Variants of a minibinder against an AsnC family transcriptional regulator

The starting design was a 70-residue minibinder that laid two helices across an AsnC family transcriptional regulator from Actinomycetes. All structures and binding changes described here were computed, not measured.

Target sequence: MTEQDPERPVSTGARPSPLDDIDRRIVDALRADGRLSVRALAEQVHVSRAAVHARVQRLERDGVLLGYQARVDPDRLGLSVSALVHLRIAQQTWKEVRERICAIPEVWHATLVSGEYDLVLLVRTSDAAALRDLVLNRLQAIPSVRATHTILILDEVGDAPAGRTVGTGP

Starting design: ESPEELMEAFRQLLAKYNYLLDKNAEAYDRLELALKAYKRLYKTGSEKDHAEMRKRYDELRAYMIRAANQ

Computed backbone of the complex, before any changes:
Amino acid sequence: MTEQDPERPVSTGARPSPLDDIDRRIVDALRADGRLSVRALAEQVHVSRAAVHARVQRLERDGVLLGYQARVDPDRLGLSVSALVHLRIAQQTWKEVRERICAIPEVWHATLVSGEYDLVLLVRTSDAAALRDLVLNRLQAIPSVRATHTILILDEVGDAPAGRTVGTGP
Amino acid sequence: ESPEELMEAFRQLLAKYNYLLDKNAEAYDRLELALKAYKRLYKTGSEKDHAEMRKRYDELRAYMIRAANQ
């Protein structure tokens, strides 16, 4: 299958460029503070505002910068019960299971893992009854899910993945 | 006992009986009050919150032992 679009000139050099030193400094600065202005970035990395703007746009286009999100305290959102829910799923069903779990707003993050279980879900719910419903009535009802193992999160340190909803990006 | 010792006892109770959360809806109903008490004691360390946590821990433990036997 050709990627050529007849309405578009041939896209030579479509491969992402390697990160140079200025790119790395921009990425590091934004990882520390995603609200930095173009002006503040330019001062920190010692290039013009125009150069920073162009580099940030390229880093976003090339998929180095995937997006910007607020970090939130789930308790302040009324999401006081969090858990890691491990799933064992039927062989060769990951893509189907992925689509179903992406539609569940309580699932903030999912990883396909090696080990005794196949998936680890970070879930955040409003209370124990909501966690019960999610585990016993919704996750266990997925036909490909063979077993669950629920581990309550009692405390967290460091950065946790932000929640996502299907079709709302980022 | 210290607040840290009681919170550790709670973690160990959950480690032993967590499997009930994948089997038993009633296990969730009993957990709510104990989790709230744990989080408050973790934040404050106060004698009042320690006493509340002790109460909720004892209640949850008694329930989980009964549920595990049936």

On the binder's first helix, F10, R11 and L14 gathered around target L154, while L14 and L21 touched target L152. Binder N18 hydrogen bonded to the backbone of target T150, and binder D22 lay against the target strand from T148 to T150. On the second helix, Y28 rested among target A128, L131, R132 and L136, with binder A25, D29 and E32 meeting the same region. Further along, binder L31, L35 and Y38 covered target L152, V81 and L154, respectively. Binder K39 formed a salt bridge with target D75, and binder Y42 hydrogen bonded to target D155.

The first mutant was Y28W. With this swap in place, the binder was predicted to underperform the starting design. The tyrosine had packed against target A128, L131, R132 and L136, but the tryptophan mutant could not be placed on the target with confidence. The larger ring may have fitted that helical surface poorly, though there were no reliable contacts to confirm it. The starting design remained the current lead.

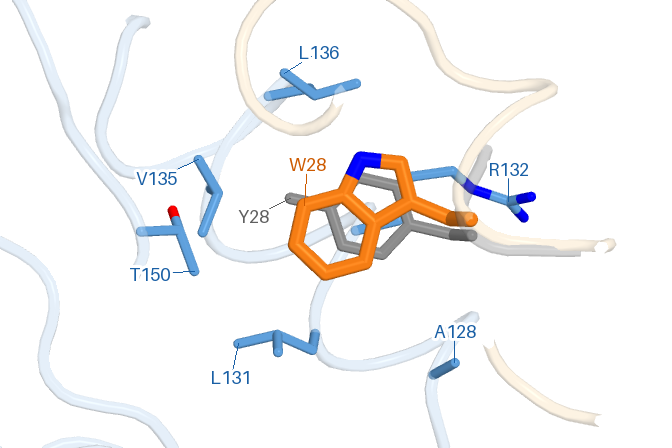
Y28W near target A128, L131, R132 and L136, with the old side chain in gray, the new one in orange and target residues in blue. In every panel, a dashed line is a polar contact in that particular model; the text goes by what most predictions agree on, which may be fewer bonds.

Next came N24D. Put simply, it made the modelled binder stick to the target far more tightly. Position 24 lay in the loop just before the second helix, and both asparagine and aspartate only grazed target L136, so direct contacts did not explain the gain. An aspartate can stabilize the start of a helix, and its charge might also have suited the region around target R132. N24D was carried forward.

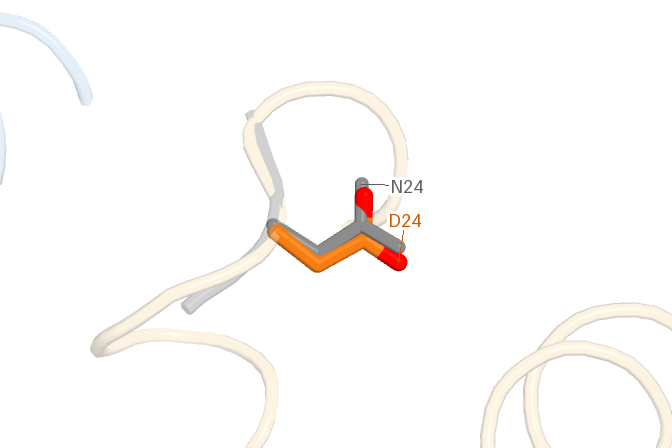
N24D in the binder's loop, with no target residue close enough to be drawn.

The predicted effect of Y28F on binding, judged against the current lead, was a large reduction. Binder Y28 had rested on target A128, L131 and R132, and with phenylalanine no dependable binding arrangement emerged. Because the swap removed only a hydroxyl group, the result suggested that an aromatic ring alone was not enough here, although no hydrogen bond partner for that hydroxyl had been identified. The tyrosine stayed.

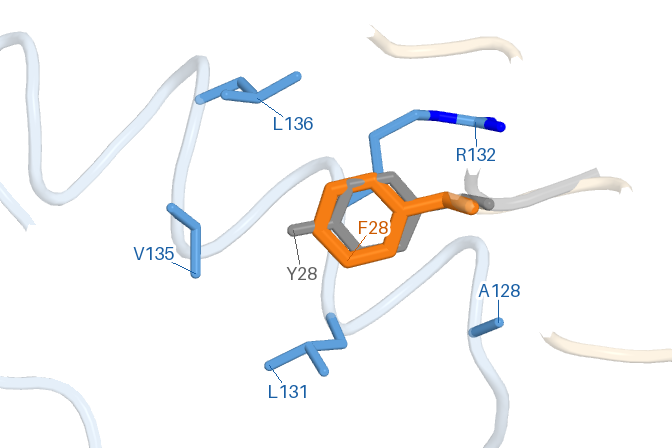
Y28F beside target A128, L131, R132, V135 and L136.

In the L35R mutant, computed recognition of the target was far poorer than in the current lead. The leucine, on the second helix, had made a nonpolar contact with target V81. Arginine still touched V81, reached target L152 and hydrogen bonded to the backbone of target S80. However, binder L14 and L21 both came off target L152, and binder E32 came off target D127. The long, charged side chain probably found room at the expense of the surrounding packing, and it was not kept.

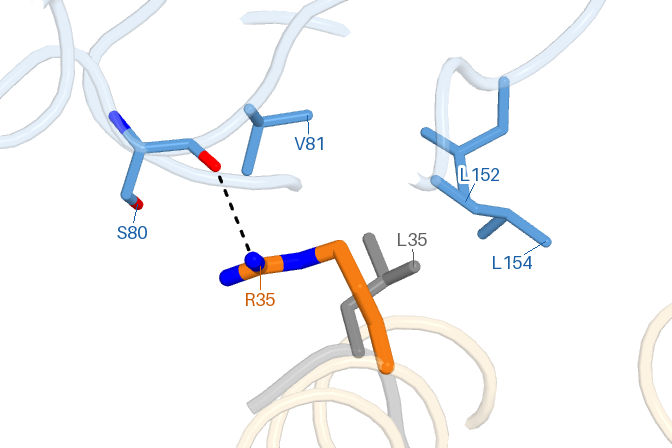
L35R with target S80, V81, L152 and L154.

After Y42K, the predicted affinity for the target was higher. The tyrosine, at the far end of the second helix's contact surface, had offered a neutral hydrogen bond to target D155. Lysine lay against that aspartate, formed a salt bridge with it and hydrogen bonded to the backbone of target L154. A flexible, positive side chain seemed the better partner for this acidic spot on a target loop. The current lead became N24D+Y42K.

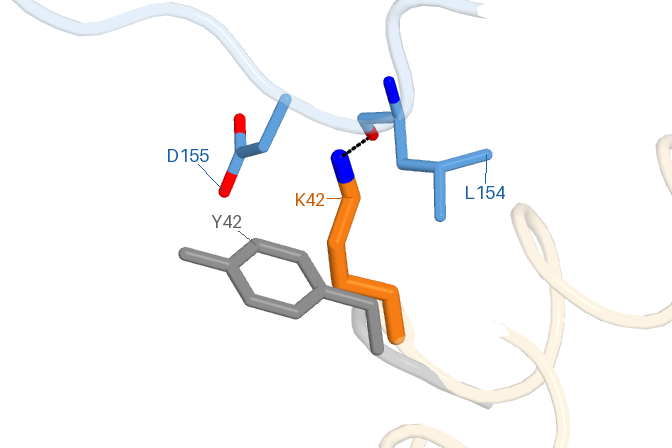
Y42K next to target L154 and D155.

With F10Y in place, the modelled binder appeared to bind less well than the current lead. Either ring packed against target L154 from the first helix. Elsewhere, binder L35 gained contact with target L152, binder L21 lost it, and binder K42 gave up its hydrogen bond to the backbone of target L154. The added hydroxyl may have been awkward in this nonpolar patch and shifted how the helices sat. F10 was retained.

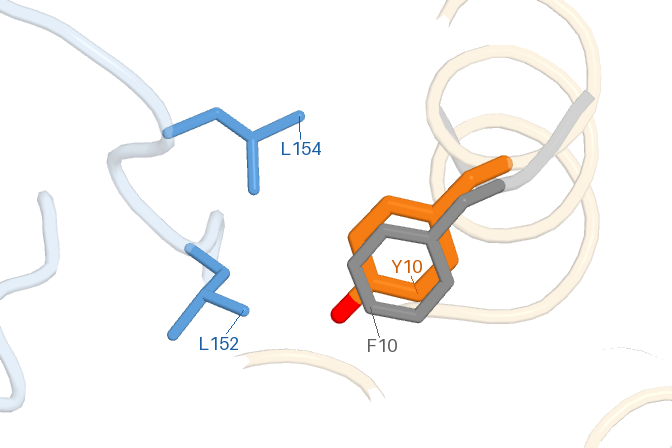
F10Y alongside target L152 and L154.

The next swap, L35K, made the binder stick far less tightly in the prediction. Lysine traded the leucine's contact with target V81 for one with target L152 and a hydrogen bond to the backbone of target S80. Binder K39 lost its own bond to that backbone, while binder L21 and E32 stopped packing against target L152 and D127, respectively. As with arginine, a long, positive side chain seemed to unsettle a site suited to a compact hydrophobic one. The current lead was unchanged.

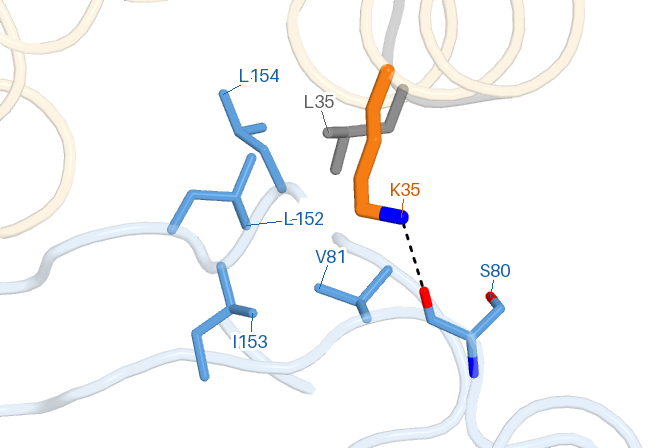
L35K among target S80, V81, L152, I153 and L154.

Y28W was then tried on the N24D+Y42K background, where its computed effect on binding was a large reduction. This time the tryptophan could be placed, and it touched target A128, L131 and R132 just as tyrosine had. Binder E32, however, lost its hydrogen bond to the backbone of target A128, and its packing on target D127 gave way to a close approach of the two negative charges. Binder L21 also left target T150, although binder N18 gained a bond to that residue's backbone. The bulkier ring apparently fitted only by disturbing its neighbours, and the swap was dropped.

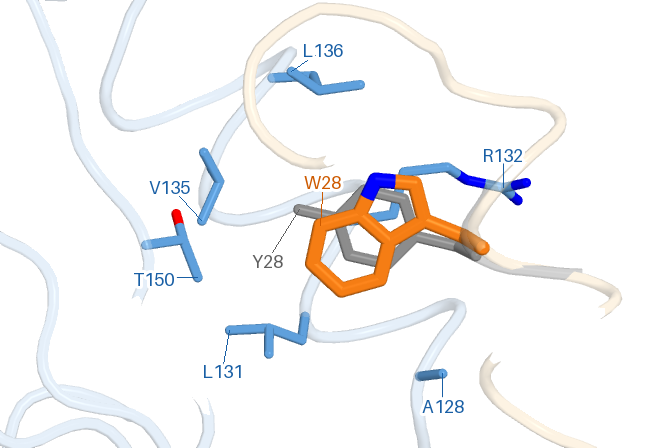
Y28W with target A128, L131, R132, V135, L136 and T150.

In the D24V mutant, predicted recognition of the target was much poorer than in the current lead. Valine brushed target L136 as lightly as aspartate had, so the contacts offered no explanation. The result was consistent with the aspartate helping through its charge or through the shape of the loop, which a branched, nonpolar residue might support poorly. D24 stayed.

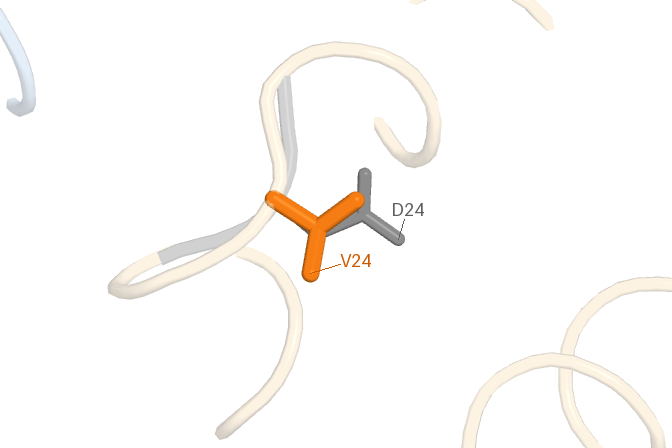
D24V in the binder's loop, with no target residue near enough to appear.

After D22T, the expected affinity for the target was far lower. From the end of the first helix, the aspartate had hydrogen bonded to target T148 and T150, including the T150 backbone, and lain against target H149, while its own backbone bonded to target Q140. The threonine mutant had no reliably predicted position on the target. A single hydroxyl on a branched side chain probably could not replace a carboxylate as the acceptor in that network. The swap was set aside.

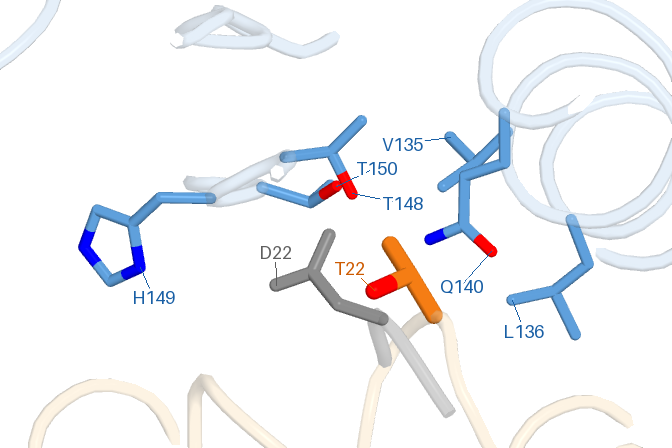
D22T laid onto the earlier design's pose, near target Q140, T148, H149 and T150.

With F10P in place, the binder was predicted to fall far short of the current lead. Proline made no lasting target contact where phenylalanine had covered target L154. Binder M7 picked up that leucine, but binder Y38 lost its packing there, binder K42 lost its bond to the L154 backbone, and binder E32 came off target D127. Proline lacks the backbone NH that a helix uses for hydrogen bonding, so distortion of the first helix was a likely cause. It was not carried forward.

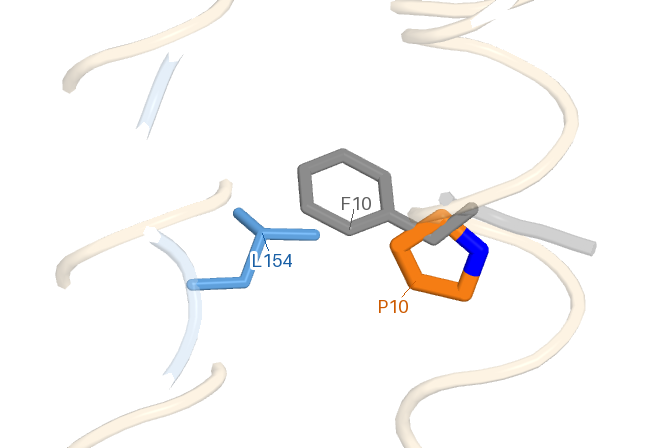
F10P shown with target L154.

F10I followed and, put simply, made the modelled binder hold the target less tightly. Isoleucine did not maintain the phenylalanine's contact with target L154, and no other contact changed. That did not establish the missing contact as the cause, since isoleucine also branches close to the backbone and may have sat less comfortably in this part of the helix. The current lead kept F10.

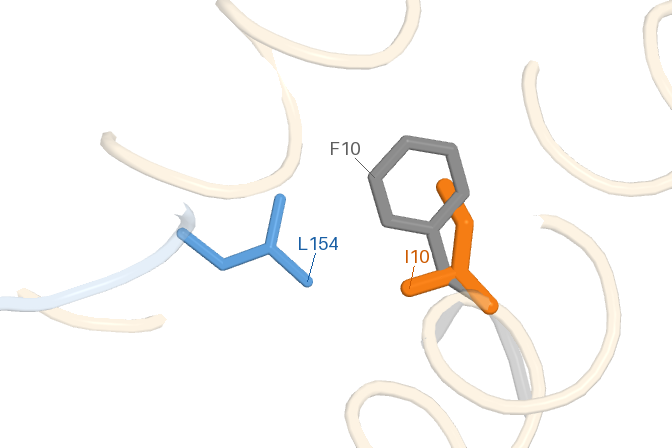
F10I shown with target L154.

The predicted effect of R30Y on binding, judged against the current lead, was an improvement. Neither arginine nor tyrosine at this second-helix position touched the target consistently. The only contact change was that binder E32 stopped packing on target D127 and sat with its like charge close by, which did not explain a gain. The tyrosine may have acted indirectly, through the binder's own packing. The current lead became N24D+R30Y+Y42K.

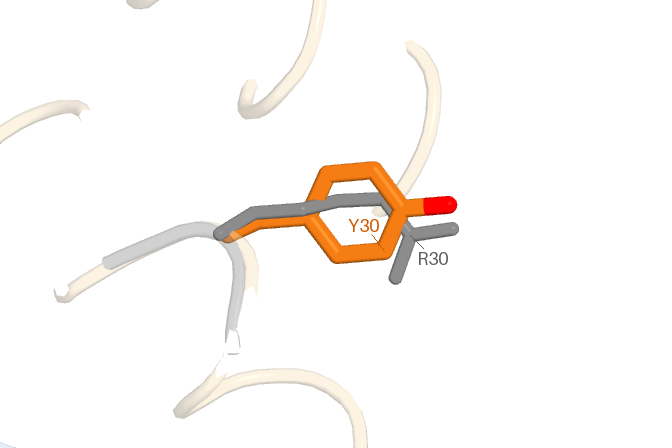
R30Y on the binder's second helix, with no target residue close enough to be drawn.

In the L21T mutant, modelled recognition of the target was far poorer than in the current lead. The leucine had reached from the first helix to target T150 and L152, whereas threonine only skimmed target V135, L136 and T150. Binder N18 gained a hydrogen bond to the T150 backbone, but that evidently did not compensate. The shorter, more polar side chain probably left the face of the target strand poorly covered, and L21 stayed.

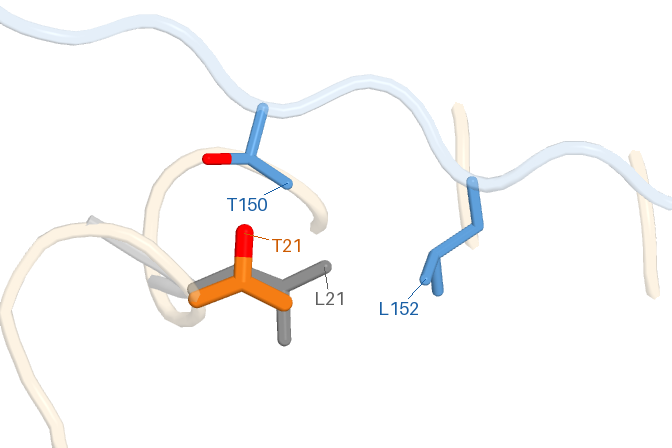
L21T beside target T150 and L152.

After F10M, the computed affinity for the target was about the same. Methionine did not hold the phenylalanine's contact with target L154, while binder L35 gained one with target L152. Direct packing from position 10 therefore looked dispensable, and its loss alone was unlikely to account for the isoleucine and proline results. A flexible, nonpolar residue that favors helices seemed sufficient. With no clear gain, the current lead kept F10.

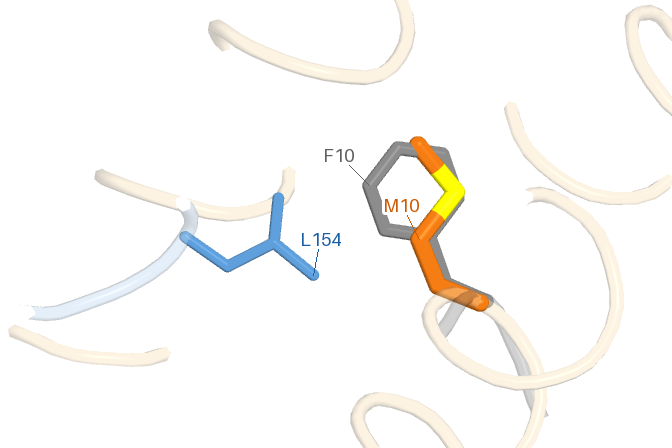
F10M shown with target L154.

With D22G in place, the binder was predicted to bind far more weakly than the current lead. Glycine preserved the backbone hydrogen bond to target Q140, which needs no side chain, but lost all the bonds and packing along target T148, H149 and T150. The close approach of binder E32 to target D127 also disappeared, without rescuing the result. Together with D22T, this pointed to the aspartate side chain as an anchor, though glycine may also have loosened the helix. D22 was retained.

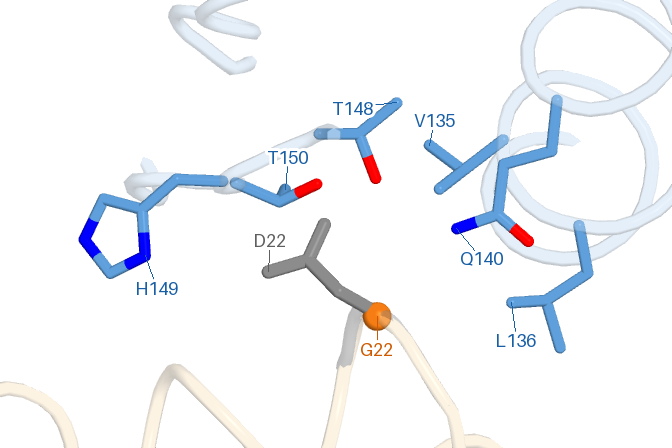
D22G near target Q140, T148, H149 and T150.

In the N18S mutant, predicted recognition of the target was roughly equal to that of the current lead. The asparagine on the first helix had bonded to the target backbone in the starting design, but by now it only grazed target H149, T150 and I151. Serine made similarly faint contact with H149 and T150. Exchanging one small polar residue for another seemed to cost little at so loose a contact, and the current lead stood.

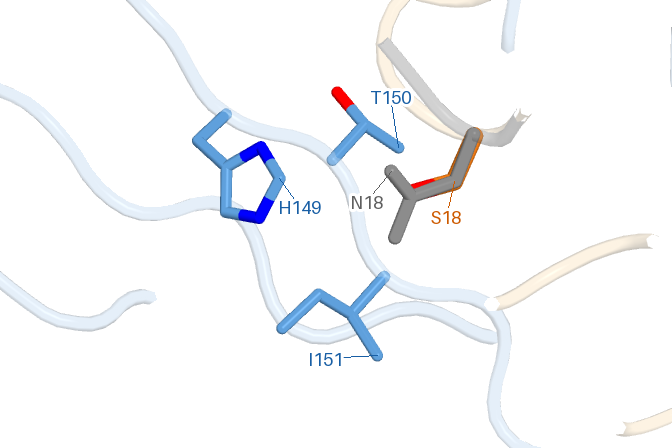
N18S alongside target H149, T150 and I151.

After D24W, the expected affinity for the target was lower. Despite its size, tryptophan made only the same glancing contact with target L136, and binder L21 lost its packing on target T150. Removing the aspartate may have altered the loop and the adjoining end of the first helix. Asparagine, valine and tryptophan had all fared worse than aspartate, which suggested that charge or local backbone preference mattered more here than bulk. The swap was not kept.

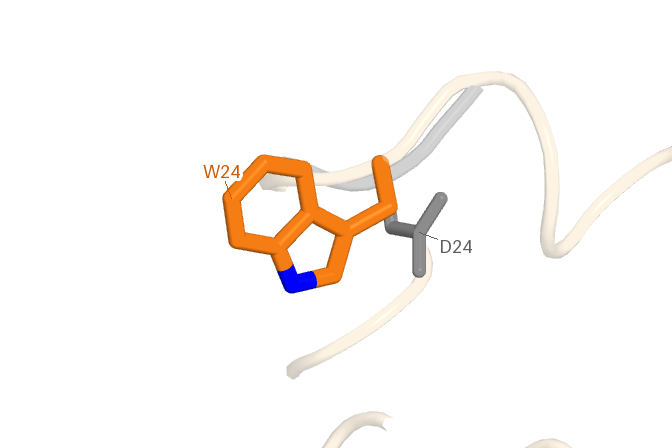
D24W in the binder's loop, with no target residue near enough to be shown.

The best design overall was N24D+R30Y+Y42K. It had a confidently modelled interface and was predicted to bind far better than the starting design.

Final design: ESPEELMEAFRQLLAKYNYLLDKDAEAYDYLELALKAYKRLKKTGSEKDHAEMRKRYDELRAYMIRAANQ

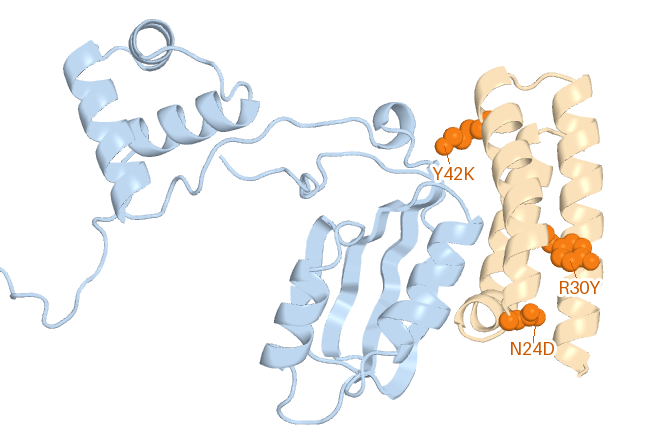
The whole final complex, with the target in pale blue, the binder in pale orange and the side chains changed by N24D+R30Y+Y42K as orange spheres.

For this target, the predictions favored a nonpolar binder face combined with specific polar anchors. Binder position 22 did best as an aspartate bonded to target T148 and T150, and position 28 as a tyrosine against target A128, L131 and R132. Leucine suited position 21, over target T150 and L152, and position 35, over target V81. Binder L14, L31 and Y38 completed the cover of target L152 and L154, although they were never varied. Around this face, lysine was preferred to tyrosine at binder position 42, opposite target D155, and the untested salt bridges from binder D29 to target R132 and from binder K39 to target D75 persisted.

The predictions also favored aspartate at binder position 24 and tyrosine at 30, despite little or no target contact. They accepted phenylalanine or methionine at 10, and asparagine or serine at 18. They argued against threonine or glycine at 22, phenylalanine or tryptophan at 28, threonine at 21, the uncharged residues tried at 24, and tyrosine, isoleucine or especially proline at 10. Long, positive side chains at 35 were also disfavored, since their new hydrogen bond came with lost packing elsewhere and much weaker predicted binding.